# Reading a Strand Edge: Binding a Bacterial Cysteine Cluster Protein

The target is a YcgN family cysteine cluster protein from bacteria. Its site poses a mixed chemical problem. One side is a strand, K35 to D38, whose backbone needs hydrogen-bonding partners. Around it lie the rings of Y34 and F36, a greasy helical patch including V131, V136, L139 and I143, and scattered charges such as K52 and E140. A binder must satisfy the polar backbone while covering the greasy surface.

Target sequence: MSTPDRFWETQLLSSLTRSQWEALCDGCGRCCLYKFQDADTGEIIYTRVACKALDLDTCRCLCYDRRTELHPDCIRLDPKDTKSLAWLPLDCAYRCLHERRPLPEWHPLITGTSASVHTAGKSIRDSAVSVSSVPVDALETVIASFLYTILPTSEQDS

Starting binder, 66 residues: QSLREFLRKYIVLNSIRISKEEVKEKYEILEEEYEDGELVFAVVKDESGDINYVYRKNGTLNILFQ

Predicted structure:
């Protein structure tokens, strides 16, 4: 019997419907954090500074339908683009599917609740600040960069 | 000042390319810094009053939106 589709176990990112694509998002908010790349080493560092359009309580973009129109700097994920997704957090669902890895046990599709990403400590809830509230001279000192620099390129999962 | 030093070492993945002409056309320049006649850093204000940052990296001019 065909059950509600566990598409993340059988389908490639490129074959997902829009509904499946949207359901794959864990709601962590991390992709809306400002990110830096060390020009010498290529290491990617996530900050605790979020795009001003991100709702810090829901971890959802307030202008999602028009995000690239209103925010030309928004990094858009496109399943038809063959570019690397290695800049995403290691346990981001889109990266997991791209690399043929299982979803984390805390993922809402696994647990049945959107709360699990937050209780597992994987979301930006309670840890991020909006870029609109950050003075220019504080950006490089945001401590969050150490917590996130290892995820995209490190072989350690903490 | 310390942001200028930070931007020399790091590439901001959430920034986009911009031309000097576009900077002058679309923004009010509040602060600017030149090296060898080339704009290397600027603090600018858009029509909405929001502060943005312009910086040169690897020969290209980029804008970081706040």
């Amino acid at each position: 019997m065909s059950t509600p589709d566990r598409f993340w176990e059988t389908q490639l990112l490129s074959s997902l419907t829009r509904s499946q694509w949207e359901a794959l998002c864990d709601g962590c908010g991390r992709c809306c954090l400002y990110k830096f790349q060390d020009a010498d080493t290529g290491e990617i560092i996530y900050t605790r500074v979020a795009c001003k359009a991100l709702d810090l309580d829901t971890c959802r973009c307030l202008c999602y339908d028009r995000r690239t129109e209103l925010h030309p700097d928004c990094i858009r994920l496109d399943p038809k683009d063959t570019k690397s997704l290695a800049w995403l957090p290691l346990d981001c669902a889109y990266r997991c599917l791209h690399e043929r890895r299982p979803l984390p046990e805390w993922h809402p599709l696994i647990t049945g609740t959107s709360a699990s990403v937050h209780t597992a400590g994987k979301s930006i809830r309670d840890s991020a600040v909006s870029v609109s509230s950050v003075p220019v001279d504080a950006l490089e000192t945001v401590i969050a960069s150490f917590l996130y620099t290892i995820l995209p390129t490190s072989e350690q999962d903490s | 000042q310390s942001l200028r030093e930070f931007l020399r070492k790091y590439i901001v993945l959430n920034s986009i390319r911009i031309s000097k002409e576009e900077v002058k056309e679309k923004y009010e320049i509040l602060e600017e810094e030149y090296e060898d006649g080339e704009l290397v850093f600027a603090v600018v204000k858009d029509e909405s009053g929001d502060i943005n940052y312009v910086y040169r990296k690897n020969g290209t001019l980029n804008i970081l939106f706040q």

Every structure and every outcome here is computed: each mutation is judged on the interface that a structure prediction model draws, and no experiment has confirmed any of it.

## The binder's first strand, its ends and its neighbor

What happens with N14->Q? N14 sits in the binder loop just after the first strand. It packs against the target's Y34, and its side chain hydrogen-bonds to the backbone of the target's K35.

This variant is predicted to bind more tightly than the start, so Q14 enters the running best. Q14 now hydrogen-bonds to the backbone of both L33 and K35 on the target, and packs on Y34 and I75. The likely reason is length: glutamine keeps the amide but reaches further.

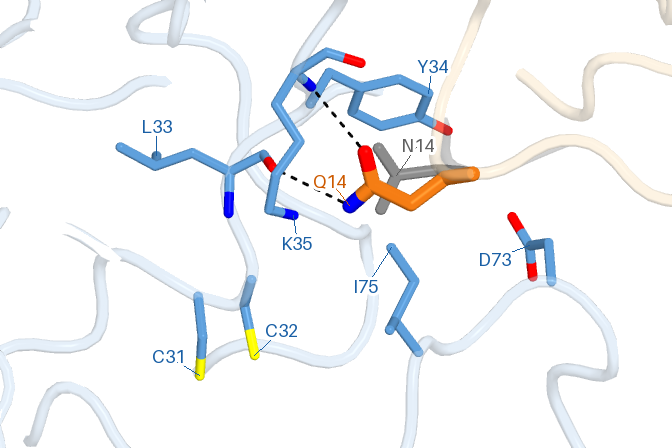
Close-up of N14->Q, with the old side chain in gray, the new one in orange and target residues including L33, Y34, K35 and I75 in blue. Here and below, any dashes link polar atoms that lie close in one sampled model; the text goes by what most predictions agree on, which may be fewer bonds.

Next, Y10->W. Y10, in the first strand, lies against the target's F36, D38 and I45. Does a larger ring help?

The calculation sees little difference, and Y10 stays in the running best. W10 keeps all three contacts and adds the target's Q37 and L147, while binder residue Y53 loses a hydrogen bond to the backbone of V136. Perhaps the tyrosine ring already covers enough of this surface.

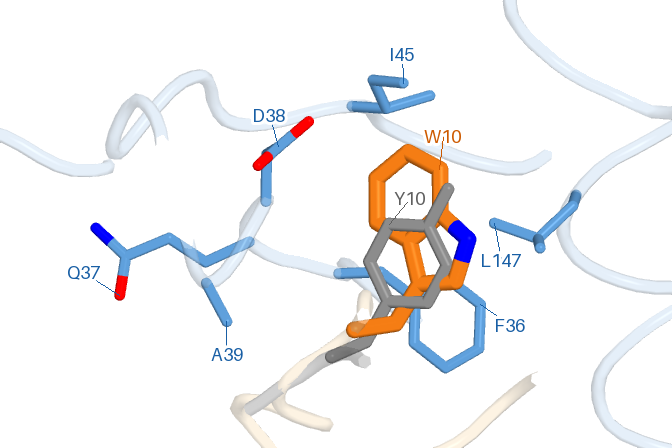
Close-up of Y10->W beside the target's F36, Q37, D38, I45 and L147.

Could L64->Y make more of an aromatic neighbor? L64 is in the binder's last strand and packs on the target's Y34.

The variant is expected to bind about as well as the running best, which is unchanged. Y64 has no steady contact with the target, but its neighbor F65 picks up Y34, L139 and I143 while losing P72 and a backbone hydrogen bond to Y34. These gains and losses may roughly cancel.

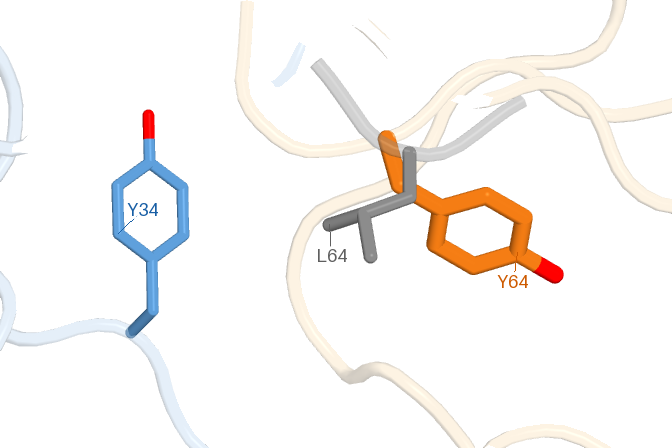
Close-up of L64->Y near the target's Y34.

At the end of the binder's first helix, K9 shares a backbone-to-backbone hydrogen bond with the target's A39. What does K9->R change?

Predicted binding is essentially level, and K9 is kept. R9 retains the backbone bond and adds a salt bridge to the target's D38, as its positive charge would allow. Against that, I11 no longer packs on A39, which may offset the gain.

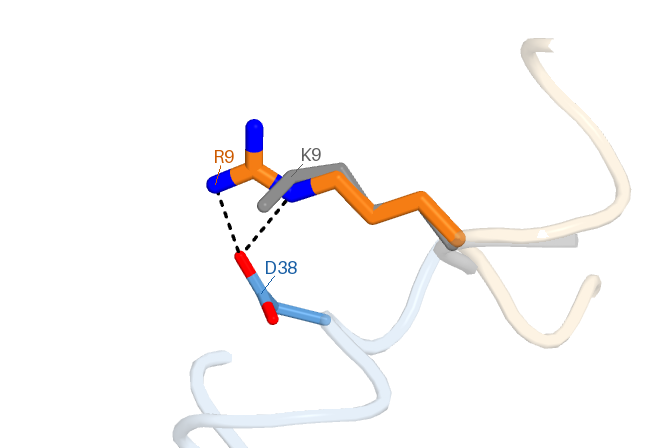
Close-up of K9->R and the target's D38.

Now I11->Q. In the first strand, I11 pairs backbone to backbone with the target's Q37, and its side chain rests on A39. Does the greasy side chain matter?

Apparently not much: the variant is neither favored nor disfavored by the calculation, and I11 remains. Q11 keeps the backbone pairing but loses A39, and F65 loses P72. The preserved backbone bond probably matters more than the small side-chain contact.

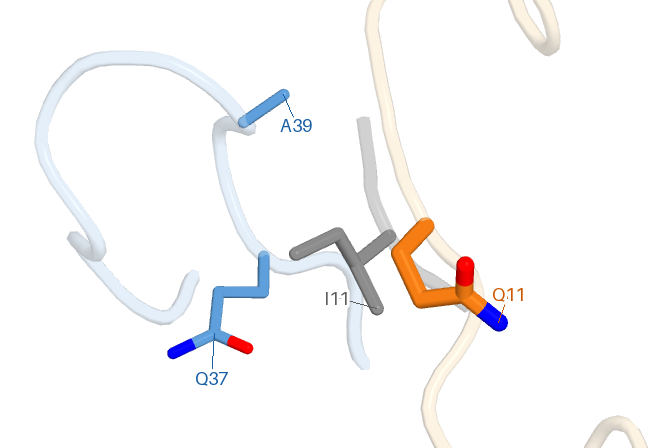
Close-up of I11->Q with the target's Q37 and A39.

## The helix end, the tail and the loop

Two mutations come together here: K9->M and Q66->S. K9 offers the backbone bond to A39. Q66, at the binder's tail, packs on the target's V131 and L139, and its side chain hydrogen-bonds to the backbone of V134. What if both change?

The pair is predicted to bind far more weakly, and is dropped. The model no longer places the binder reliably, so there are no new contacts to interpret. Methionine removes a positive charge and serine is much shorter than glutamine, but which change does the harm cannot be told.

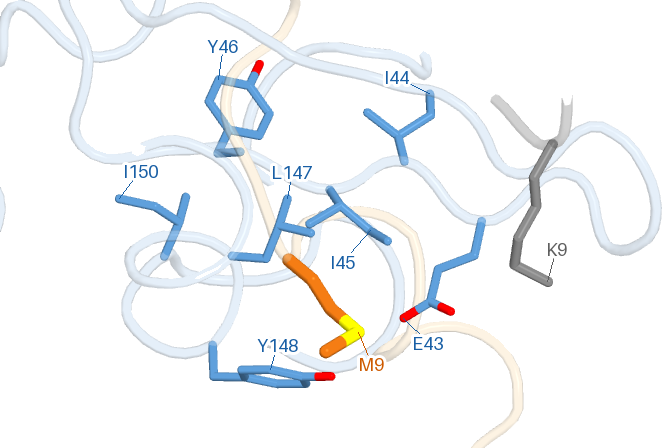
Close-up of K9->M, the variant laid onto the earlier design's pose, near the target's I44, I45, Y46, L147 and Y148.

Would an aromatic residue serve in the loop? In Q14->Y, the outgoing side chain hydrogen-bonds to the backbone of the target's L33 and K35 and packs on Y34 and I75.

This variant is strongly disfavored by the calculation, and Q14 stays. Again the binder has no dependable placement, so its contacts can't be read. Tyrosine's bulky ring is probably a poor stand-in for a slim amide.

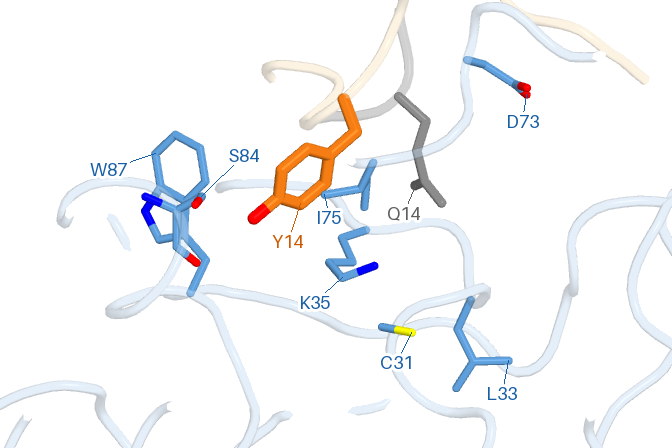
Close-up of Q14->Y among the target's C31, L33, K35, D73, I75 and W87.

Return to the first strand with I11->N. The starting point is as before: a backbone pairing with the target's Q37 and packing on A39. Can a shorter polar side chain do the job?

It is expected to be neither a stronger nor a weaker binder to any clear degree, so I11 holds its place. N11 keeps the backbone pairing and adds a side-chain hydrogen bond to Q37, while A39 is no longer packed and Y53 loses its bond to V136. The new polar contact may simply pay for the lost ones.

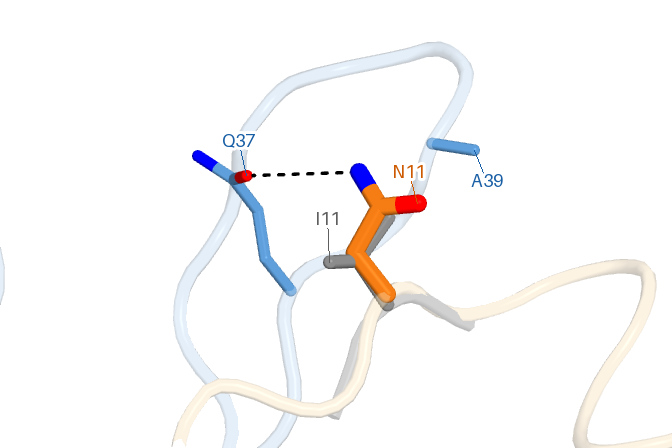
Close-up of I11->N facing the target's Q37 and A39.

## The middle of the strand and the tail

V12->F puts a ring in the middle of the first strand, where V12 packs on the target's F36. Is there room for it?

The variant is predicted to bind more tightly, and F12 joins the running best. F12 touches both Y34 and F36, though Q14 gives up its packing on Y34. A larger aromatic surface beside two target rings is a plausible cause.

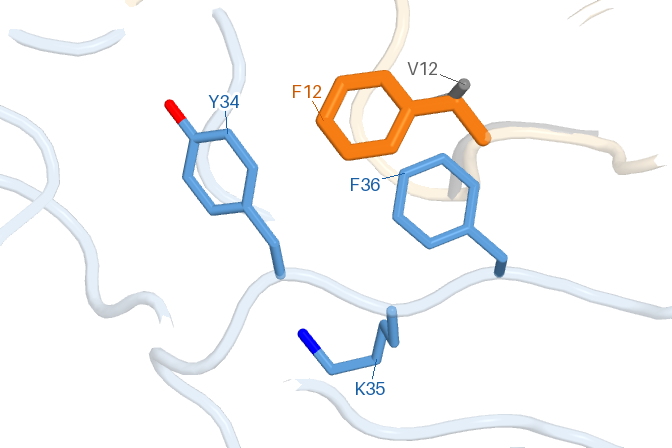
Close-up of V12->F by the target's Y34, K35 and F36.

What if F12->V and Q14->H are made together? F12 packs on the target's Y34 and F36; Q14 hydrogen-bonds to the backbone of L33 and K35 and packs on I75.

The double variant is expected to be a far weaker binder, so neither mutation is kept. No reliable arrangement emerges from the model. V12 gives up the aromatic surface and H14 replaces the flexible amide with a ring, but the two effects cannot be separated.

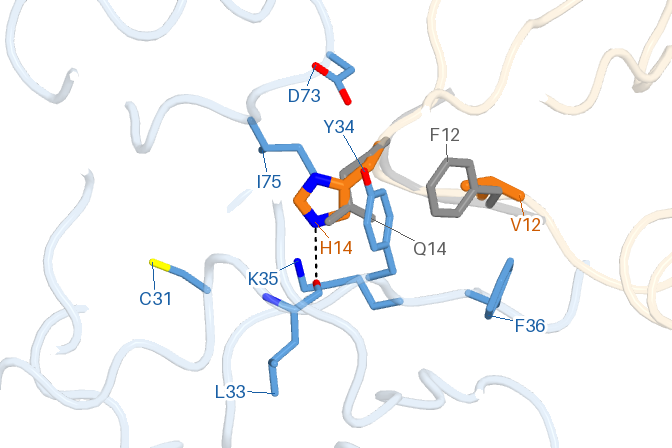
Close-up of Q14->H and F12->V near the target's L33, Y34, K35, F36 and I75.

Q66->D tests charge at the tail. Q66 packs on the target's V131 and L139, with a side-chain hydrogen bond to the backbone of V134.

The variant is predicted to bind more weakly, and Q66 remains. D66 makes no steady contact with the target. Other residues shift too: S2 gains a hydrogen bond to E140, while F12 loses Y34. A short, negatively charged side chain is likely a poor match for the greasy V131 and L139.

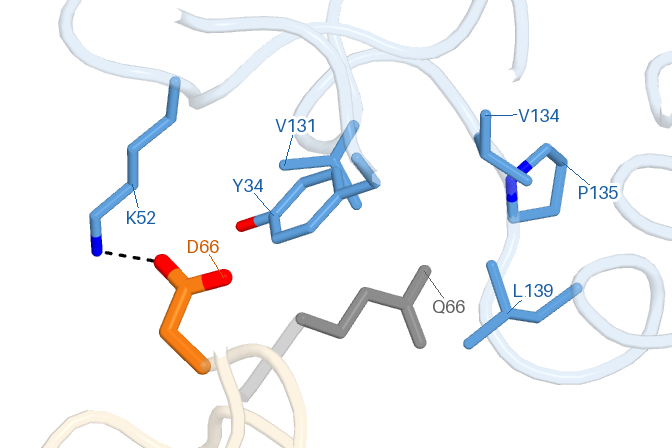
Close-up of Q66->D near the target's V131, V134 and L139.

F12->P swaps an aromatic ring for a small, rigid one. F12 packs on the target's Y34 and F36. What does the strand make of proline?

It is favored by the calculation, and P12 replaces F12 in the running best. P12 touches only F36, while L13 gains Q37. Contact count alone doesn't explain this. Proline cannot donate a backbone hydrogen bond, but position 12 shows none to the target, so its rigidity may come at little cost.

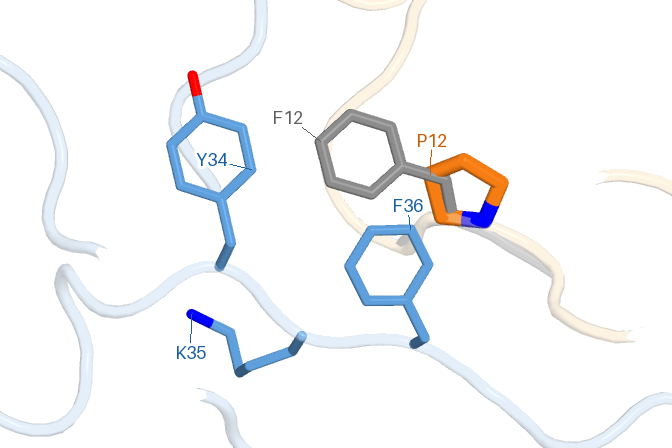
Close-up of F12->P beside the target's Y34, K35 and F36.

## The outer loop and the fourth strand

Here I16->S and Y53->V arrive as a pair. I16, in the loop beyond Q14, packs on the target's P72 and D73; Y53, in the fourth strand, packs on L139. Can both be trimmed?

The pair is predicted to bind more tightly, and both mutations are carried forward. Yet S16 and V53 only graze their old partners. Elsewhere, D46 forms a salt bridge with the target's K52, L64 reaches F36 and F65 packs on Y34, though Q66 loses its bond to V134. These shifts may compensate, but the contacts don't show which mutation helps.

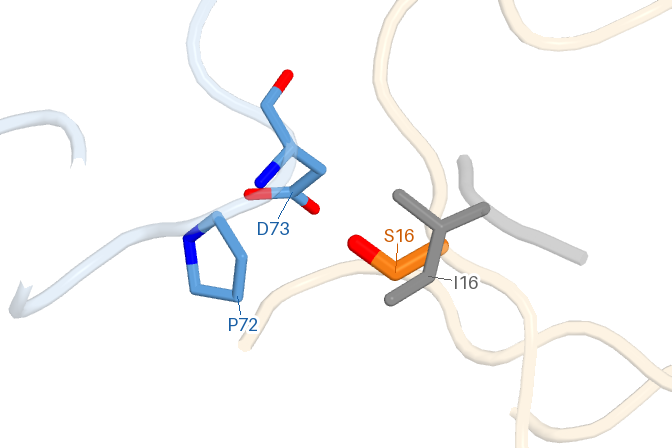
Close-up of I16->S near the target's P72 and D73.

## Back to the strand's center

L13->Y enlarges a well-buried residue. L13 pairs backbone to backbone with the target's K35 and packs on K35, F36, Q37, I44, I75 and W87.

The variant is expected to be a weaker binder, so L13 stays. Y13 keeps the backbone bond but loses F36 and Q37. A larger, more polar side chain probably fits this greasy setting less well.

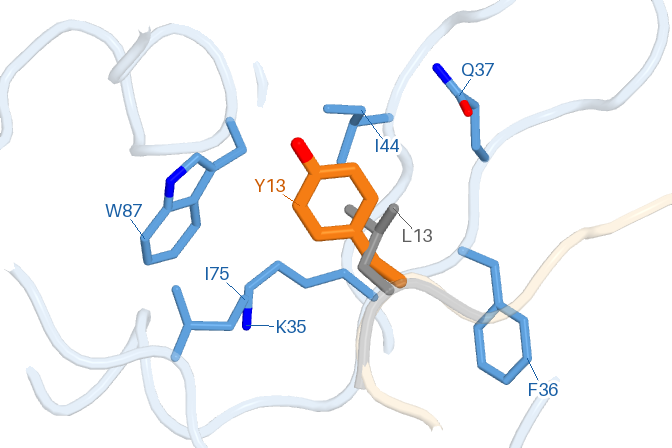
Close-up of L13->Y among the target's K35, F36, Q37, I44, I75 and W87.

Is P12->V a harmless exchange? P12 packs on the target's F36, and valine is similar in size.

It is disfavored by the calculation, and P12 is retained. V12 still packs on F36, but K9 loses its backbone bond to A39, even as I11 gains Q37 and V43 gains V136. Losing proline's rigidity may let the strand settle differently.

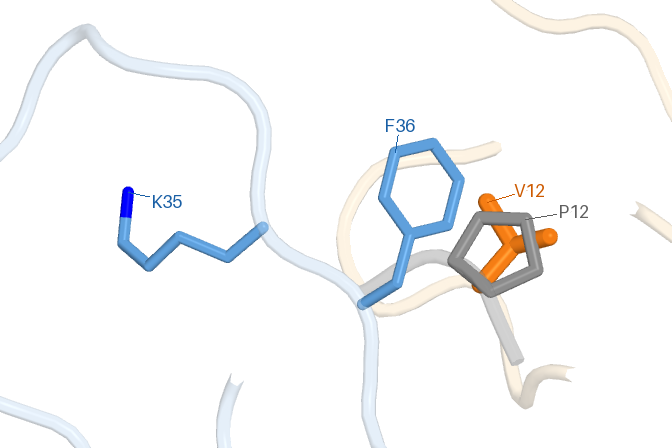
Close-up of P12->V with the target's K35 and F36.

Finally, P12->M offers a longer, flexible side chain in place of the proline that packs on F36. Does extra reach help?

Predicted binding weakens greatly, and P12 remains. M12 actually touches both Y34 and F36, but L64 loses F36 while Q66 gains P72. The added contact doesn't account for so large a drop; methionine's flexibility is one possible cost.

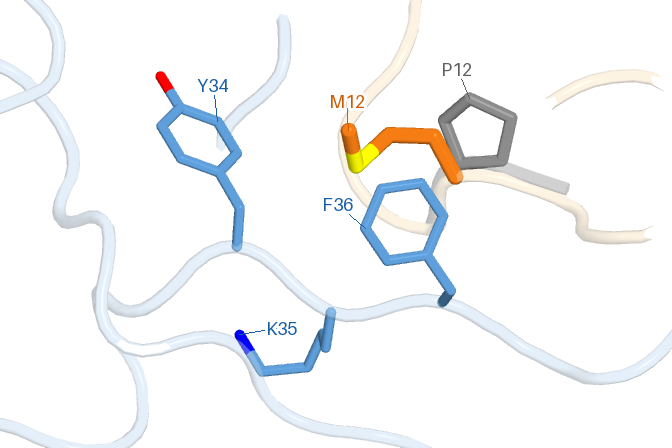
Close-up of P12->M by the target's Y34, K35 and F36.

The overall best design carries V12->P, N14->Q, I16->S and Y53->V, and is predicted to bind far more tightly than the start.

Final binder: QSLREFLRKYIPLQSSRISKEEVKEKYEILEEEYEDGELVFAVVKDESGDINVVYRKNGTLNILFQ

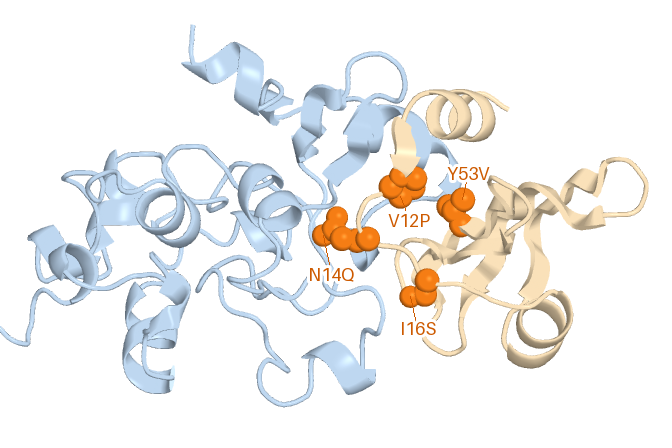
The whole final complex, with the target in pale blue, the binder in pale orange and the side chains that differ from the start as orange spheres.

## What this target wants from a binder

The predictions favor a first strand that pairs with the target's edge through the backbones of K9, I11 and L13, meeting A39, Q37 and K35. At position 11 the side chain seems negotiable, since glutamine and asparagine do about as well as isoleucine. Position 10 wants an aromatic ring, though only tyrosine and tryptophan are compared. Position 13 wants a greasy leucine rather than tyrosine.

Position 12 favors proline over phenylalanine, valine and methionine; touching more of the target is no guarantee there. Position 14 wants a slim, uncharged amide long enough to reach the backbone of L33 and K35. Tyrosine should be avoided, and histidine is doubtful, having been tried only alongside another mutation.

Position 9 accepts lysine or arginine, and in the final model K9 forms salt bridges with D38 and D40. Methionine there is suspect, but was tried only together with Q66->S. At position 66, glutamine is preferred to aspartate. Position 64 tolerates leucine or tyrosine. F65 covers Y34, V131, L139 and I143, while D46 and D50 pair with K52; these three are sensible to keep, though untested. Small residues at 16 and 53 are favored as a pair, with their separate shares unknown.